# Mutating a minibinder against a Bacillota cyclic nucleotide-binding domain-containing protein

The binder covers a long, mostly helical stretch of the target's surface, rich in nonpolar side chains with polar ones scattered among them. The target is a cyclic nucleotide-binding domain-containing protein from Bacillota, possibly just one domain of it. The binder has 85 residues and reaches it mainly through its first two helices.

Target sequence: MPNTGERRFKRGQIICKPGEMDMNMYNILYGSVAVYKDYGTPEEVEVVTLSEGDFFNVISFLESRPRNTTVVALEPLVVSEITMENFGKYFSERPAKIMSLLQHMSARIRQLQKAYVETCHALEAYSDKERLQAEHGEWYAQHSKMVHYIEAMFPYMLGKTENDEEK

Starting binder: GSSDDSFSRRLLRLLRFIFREPFFEVEKEYKKLIRKGPGDPDALRDFAKALDRADRRLNRYFKIFLEFFENGSDDLDELFDELDF

Predicted starting complex, target first:
């Protein structure tokens, strides 16, 4: 029987791991998660936190692409698990959720636009002179935030490909 | 049933249509920005335009769905028919 039901996680439980072939999408009903790149390694970066109403793994689901991030529950978590099997039933029973999905993605685009504007302002501050070196840290902080938002929203869009072989 | 399979396929096609092209464009322009470096004004401008086009596309479909639901409909098959999906 297809299950559009809730799944529950405890604080610290991993919902998604890189490379898993299970391309499910999730909607957070209660609680929050953190998205990490390189989780458990010295290069670990917390990319973003998501909370009630947010979706995650949307692009992975729609494009059938494995994820490159780890999603961890920050507190007791309840999600709707949306699979290719229950996808039609989920939205037919909850048609207004299509608007929630659009709103979520639009909010991510606007977040990225804001980070882009902040990055441009940092670049103007470094346009010349010695101030470029003194304010170098602020530029990198703003650019890094933009990269993190991109990776959180489009994880498979930013994955490196080795399509260009020179030899 | 067969109507449920048709519904799922139409919904998937619609969502892929809404998201695929603008996100592909954002990714393409971002990769170009990374390759050319953060100080290239043409790459920055092109990336900003890709973001703006993605935002406008999402807003366009949000308005279509909002009007559909505000008219009291909740049958997505009617929406798919209206949009030719």
């Amino acid at each position: 029987m297809p299950n559009t039901g809730e799944r529950r996680f405890k604080r610290g439980q991993i919902i998604c791991k890189p490379g898993e072939m299970d391309m499910n999408m999730y909607n957070i009903l209660y609680g929050s998660v953190a998205v990490y790149k390189d989780y458990g390694t010295p290069e670990e970066v917390e990319v973003v936190t998501l909370s009630e109403g947010d979706f995650f793994n949307v692009i992975s689901f729609l494009e059938s692409r494995p994820r490159n991030t780890t999603v961890v529950a920050l507190e007791p978590l309840v999600v709707s698990e949306i699979t290719m099997e229950n996808f039609g039933k989920y939205f037919s029973e909850r048609p207004a959720k299509i608007m929630s999905l659009l709103q979520h993605m639009s909010a991510r685009i606007r977040q990225l636009q804001k980070a882009y504007v902040e990055t441009c302002h940092a670049l103007e501050a470094y346009s010349d002179k010695e101030r470029l070196q003194a304010e170098h840290g602020e530029w990198y902080a703003q650019h890094s935030k933009m990269v993190h938002y991109i990776e959180a929203m489009f994880p498979y869009m930013l994955g490196k490909t080795e399509n260009d072989e020179e030899k | 049933g067969s109507s449920d399979d048709s519904f799922s396929r139409r919904l998937l096609r619609l969502l892929r249509f809404i998201f695929r092209e603008p996100f592909f464009e954002v990714e393409k322009e971002y990769k170009k920005l990374i390759r050319k470096g953060p100080g290239d004004p043409d790459a920055l401008r092109d990336f900003a335009k890709a973001l703006d086009r993605a935002d406008r596309r999402l807003n366009r479909y949000f308005k279509i769905f909002l009007e559909f639901f505000e008219n009291g409909s909740d049958d997505l098959d009617e929406l798919f028919d209206e949009l030719d999906f």

Every structure and outcome here is a computed prediction, and none comes from an experiment. Each mutant is compared with the parent sequence, meaning the best design up to that point.

## R20E

Arg20, in the binder's first helix, forms a salt bridge with the target's Glu63. I'm tempted to drop R20E from the panel. Would that mean missing a better binder?

Result: No, it is predicted to bind about the same, and the parent sequence stays. Glu20 finds no lasting partner, which suggests that the salt bridge contributes little.

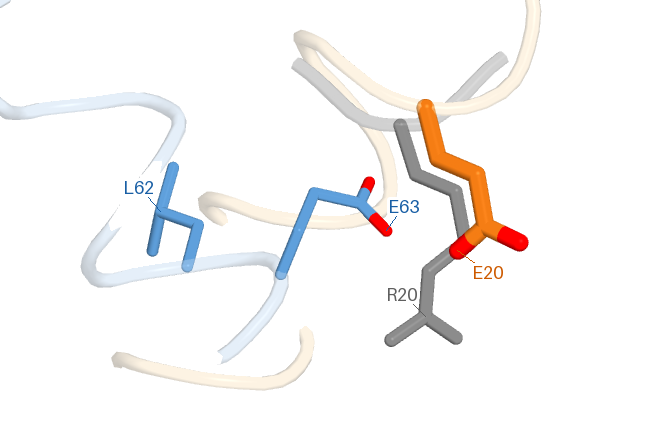
R20E near Leu62 and Glu63, with the old side chain in gray, the new one in orange and target residues in blue. Only one of the repeated predictions is pictured each time, with dashes for its possible hydrogen bonds; the discussion ignores those that don't recur across predictions.

## L11H

Leu11, also in the first helix, rests against the target's Phe87, Phe91 and Ile98. What does L11H do to affinity for the target?

Result: It lowers predicted affinity sharply and is discarded. The mutant cannot be placed reliably on the target, so its contacts are unknown. Histidine's polar ring probably suits this oily pocket poorly.

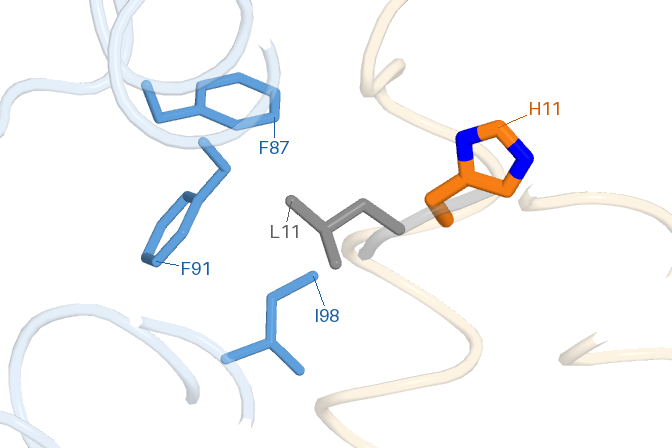
L11H with the target's Phe87, Phe91 and Ile98.

## P38I

Pro38, in the loop after the binder's first helix, touches the target's Trp139. Is P38I harmful or helpful?

Result: Neither, apparently, in the prediction, so proline stays. Isoleucine keeps Trp139 and also reaches the target's His143. Either nonpolar side chain seems adequate here.

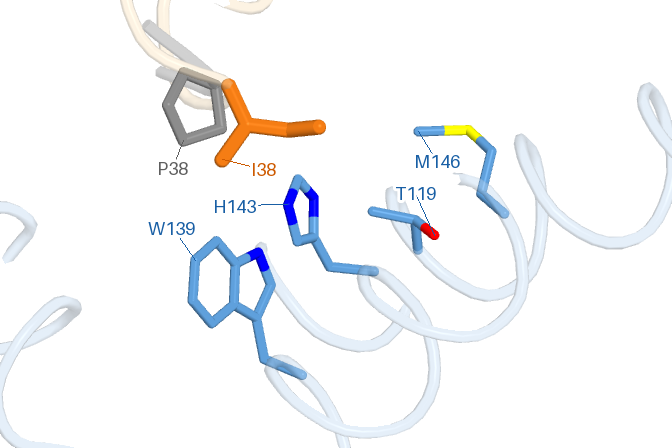
P38I with the target's Thr119, Trp139, His143 and Met146.

## L15H

The binder's Leu15 nestles among the target's Leu62, Phe87, Ile98 and Leu101. Would skipping L15H mean missing a better binder?

Result: No, drop it; predicted binding declines steeply. No dependable bound arrangement emerges. The likely cost is burying histidine's nitrogens among side chains that cannot hydrogen-bond to them.

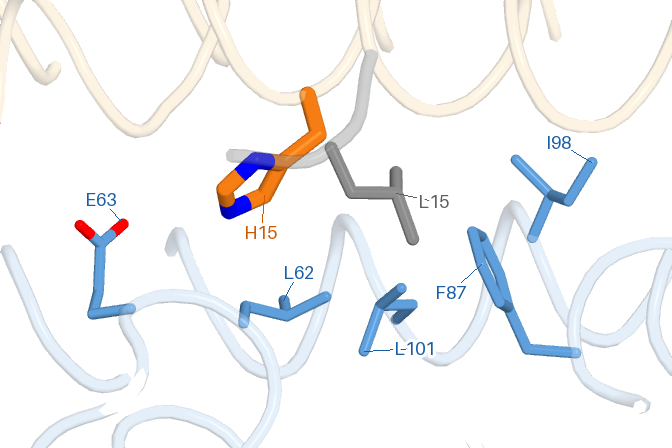
L15H with the target's Leu62, Glu63, Phe87, Ile98 and Leu101.

## F62K

Phe62, in the binder's second helix, lies against the target's Met99, Leu102 and Gln103. How does F62K change affinity?

Result: It raises predicted affinity, and this mutant becomes the parent sequence. Lys62 keeps those neighbors and adds a hydrogen bond to the target's Ser106. Farther off, the binder's Arg35 and Pro38 pick up the target's His136, while its Phe65 and Phe69 lose Met99. A flexible chain may fit this partly polar site better than a rigid aromatic ring.

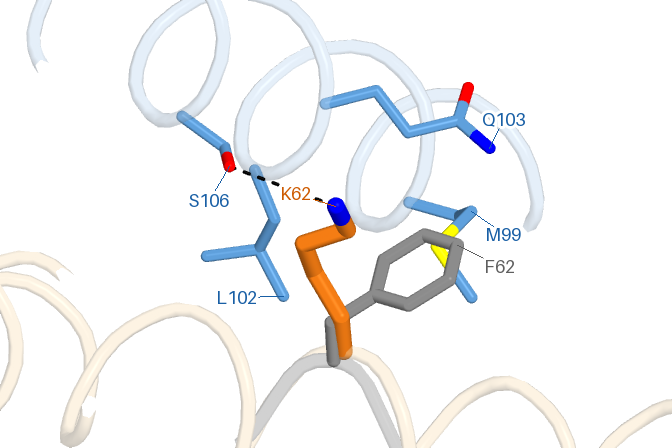
F62K with the target's Met99, Leu102, Gln103 and Ser106.

## L58F

Leu58, a turn earlier in the second helix, contacts the target's Met105 and Ser106. Does L58F help or harm?

Result: Neither, apparently; modelled binding is similar, and leucine stays. Phenylalanine keeps both contacts and extends to the target's Ile109. There seems to be room for a nonpolar ring, but no reward for it.

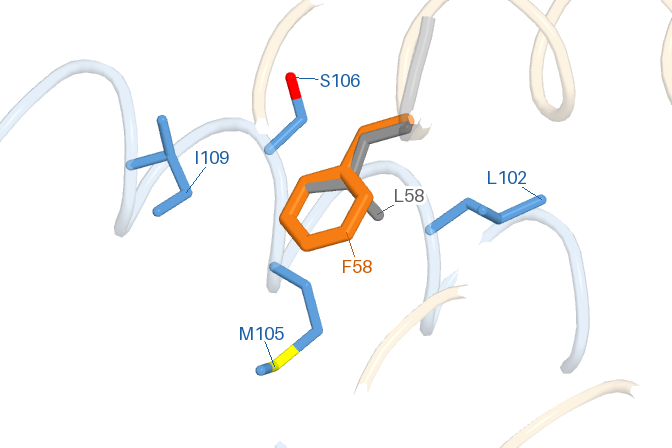
L58F with the target's Leu102, Met105, Ser106 and Ile109.

## R35Q

Arg35, late in the binder's first helix, hydrogen-bonds through its backbone to the target's His136. If I leave out R35Q, do I miss a better binder?

Result: No, expected binding is about the same, so arginine remains. Gln35 only grazes His136, suggesting that the hydrogen bond is dispensable.

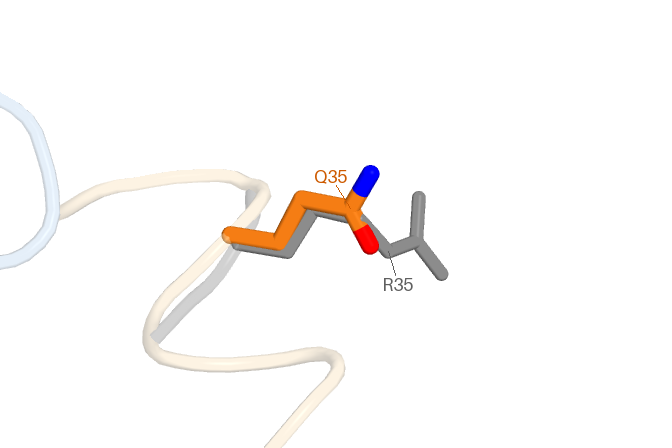
R35Q, with no target residue near enough to be drawn.

## G39L

Gly39, in the binder's loop, just brushes the target's Gln133. What does G39L do to affinity?

Result: It leaves predicted affinity essentially unchanged and is not kept. Leucine settles against the target's Leu132 and Gln133, but the binder's Leu33 and Leu44 lose the target's Tyr140 and Leu123, respectively. The gains and losses may cancel.

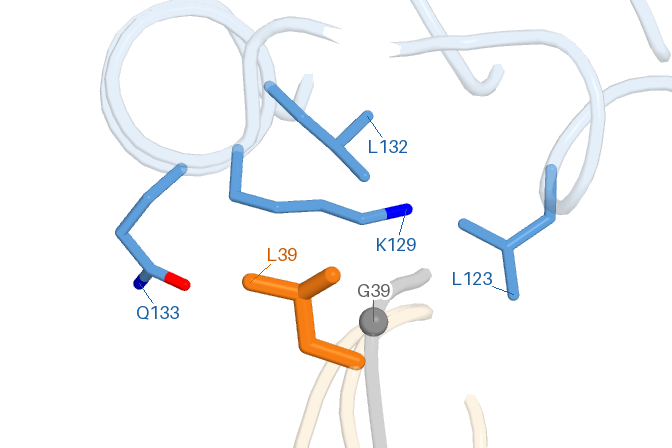
G39L with the target's Leu123, Lys129, Leu132 and Gln133.

## L76Y

Leu76, in the binder's third helix, leans on the target's Pro95 and Ile98. Is L76Y harmful or helpful?

Result: Helpful, apparently; predicted binding improves, and the parent sequence now carries F62K+L76Y. Yet tyrosine makes only glancing contact with those residues. Elsewhere, the binder's Arg20 trades its salt bridge for a hydrogen bond to the backbone of the target's Leu62, and its Arg35 loses the bond to His136. These contacts do not explain the gain.

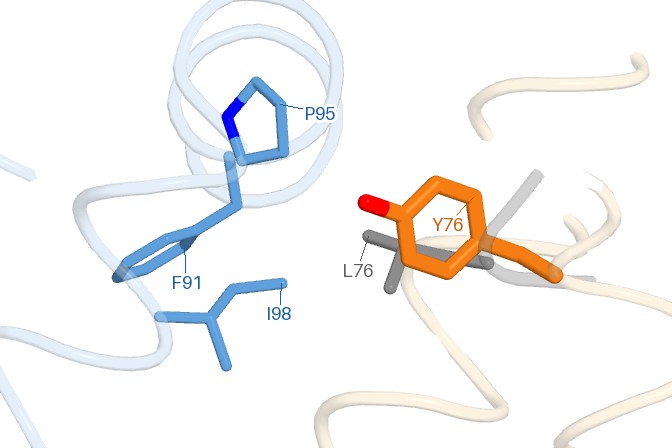
L76Y with the target's Phe91, Pro95 and Ile98.

## S3E

Ser3, near the binder's N-terminus, has no persistent contact with the target. Would dropping S3E cost me a better binder?

Result: No, it is modelled to bind about as well, and serine stays. Glutamate finds no partner either, so its charge probably goes unfelt at the interface.

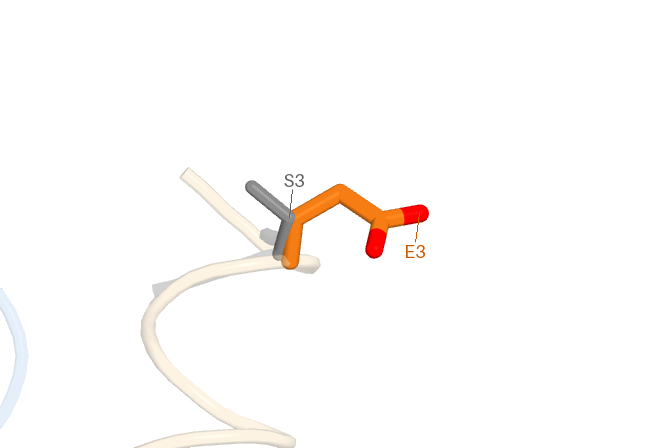
S3E, with no target residue close enough to appear.

## D55L

Asp55, in the binder's second helix, sits against the target's Ile109. How does affinity respond to D55L?

Result: The predicted value hardly moves, and aspartate is retained. Leucine touches the target's Ser106, Ile109 and Arg110, and the binder's Arg20 regains its salt bridge. With polar and nonpolar neighbors, this site seems to accept either kind of side chain.

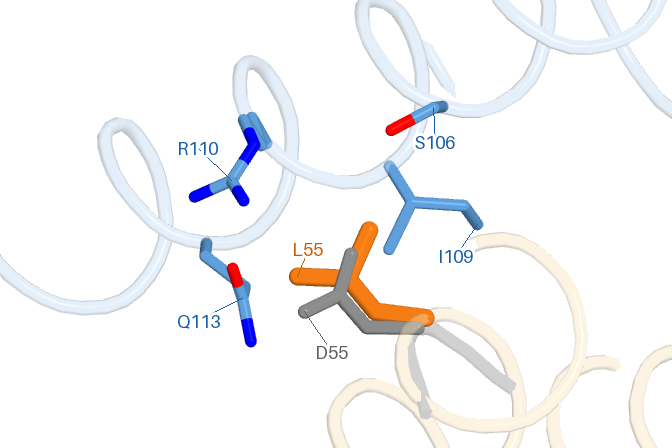
D55L with the target's Ser106, Ile109, Arg110 and Gln113.

## L58Y

In the current parent sequence, Leu58 meets the target's Leu102, Met105 and Ser106. Is L58Y a help or a harm?

Result: Very harmful, apparently, in the prediction, and it is rejected. Tyrosine contacts Met105, Ser106 and Ile109, and the binder's Lys62 and Arg20 lose their hydrogen bonds to the target. Phenylalanine was tolerated with the same neighbors, though before L76Y, so the likely problem is the added hydroxyl in a largely nonpolar spot.

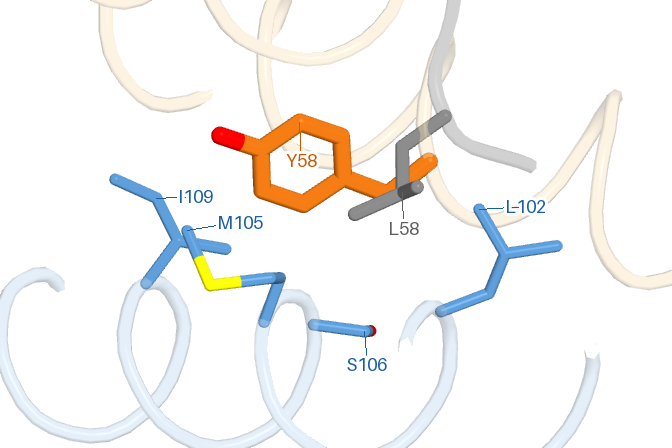
L58Y with the target's Leu102, Met105, Ser106 and Ile109.

## V26I

Val26, in the binder's first helix, touches the target's Phe154. I'm inclined to set V26I aside. Would I be passing up a better binder?

Result: No, computed binding is much the same, so valine stays. Isoleucine keeps Phe154, and its extra carbon seems to add little. Backbone hydrogen bonds appear from the binder's Ile34 and Arg35 to the target's Gly137 and His136, without evident benefit.

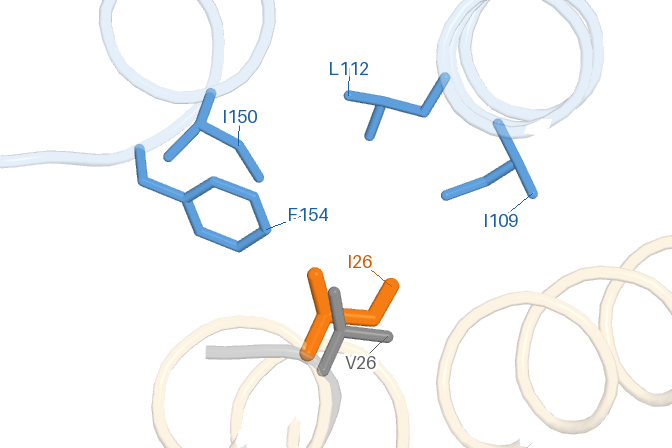
V26I with the target's Ile109, Leu112, Ile150 and Phe154.

## K62L

The binder's Lys62 lies along the target's Leu102 and hydrogen-bonds to its Ser106. What does K62L do to affinity?

Result: It leaves predicted affinity about where it was, and lysine is kept. Leucine contacts the target's Met99, Leu102 and Gln103, while the binder's Asn59 takes over bonding to Ser106. Lysine's own hydrogen bond therefore looks replaceable, and the earlier gain may owe more to removing the aromatic ring.

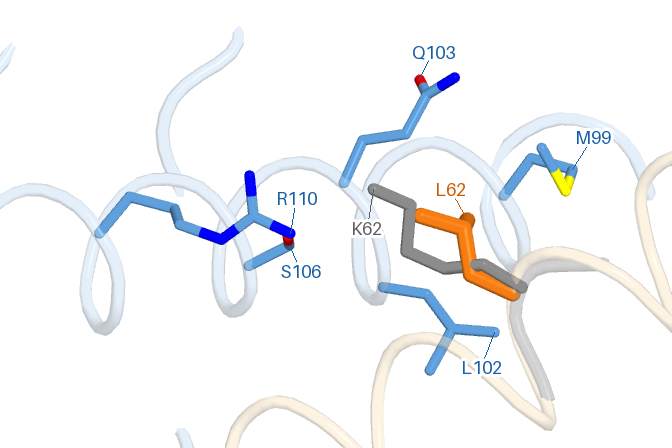
K62L with the target's Met99, Leu102, Gln103, Ser106 and Arg110.

## A54E

Ala54, in the binder's second helix, makes only light contact with the target's Ile109. Is A54E harmful or helpful?

Result: Harmful, apparently; predicted binding falls steeply, and alanine stays. Glutamate also just skims Ile109, while the binder's Asp55 loses that residue, its Glu27 loses the target's Phe154, and its Arg20 loses the bond to Leu62. A longer, charged side chain beside a nonpolar patch may unsettle the fit.

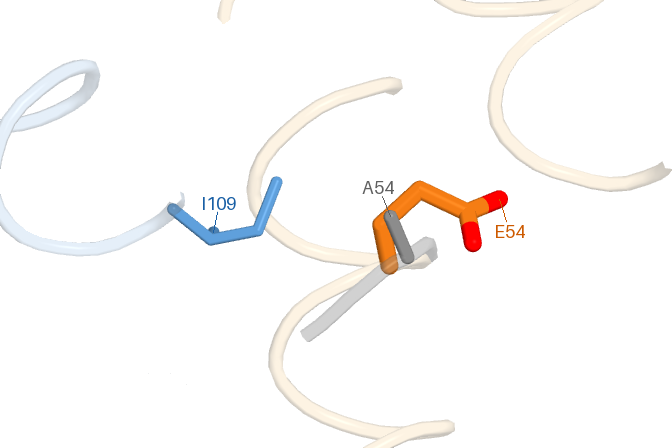
A54E with the target's Ile109.

## The final design

The best design overall is F62K+L76Y. It is predicted to bind better than the starting sequence, and its interface is modelled with confidence.

Final binder: GSSDDSFSRRLLRLLRFIFREPFFEVEKEYKKLIRKGPGDPDALRDFAKALDRADRRLNRYKKIFLEFFENGSDDYDELFDELDF

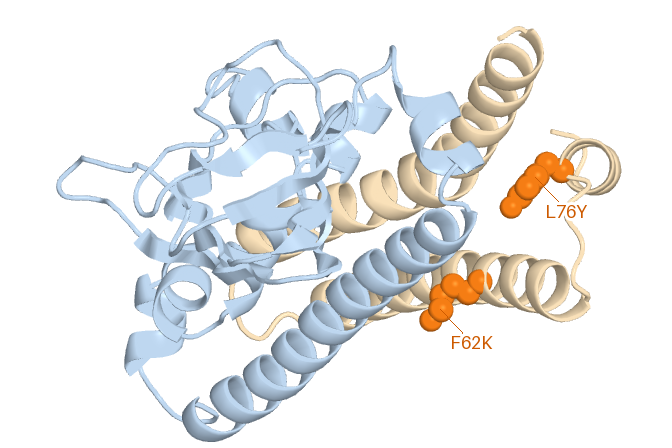
The whole final complex, with the target in pale blue, the binder in pale orange and the side chains changed from the start as orange spheres.

## What does this target want from a binder?

The predictions favor a nonpolar core. The binder's Leu11 and Leu15 fill the patch around the target's Phe87, and position 58 takes leucine or phenylalanine against Met105. The binder's Phe7, Phe19, Phe23, Phe47, Leu51 and Phe65 extend this surface, though none is tested by mutation.

At binder position 62, they favor a flexible, nonaromatic side chain, with lysine and leucine performing alike. At 76 they favor tyrosine over leucine, for unclear reasons. Positions 3, 20, 26, 35, 38, 39 and 55 tolerate the substitutions tried, and extra contacts there bring no predicted gain.

They argue against polar or charged groups in or beside the nonpolar core: histidine at 11 or 15, tyrosine at 58 and glutamate at 54.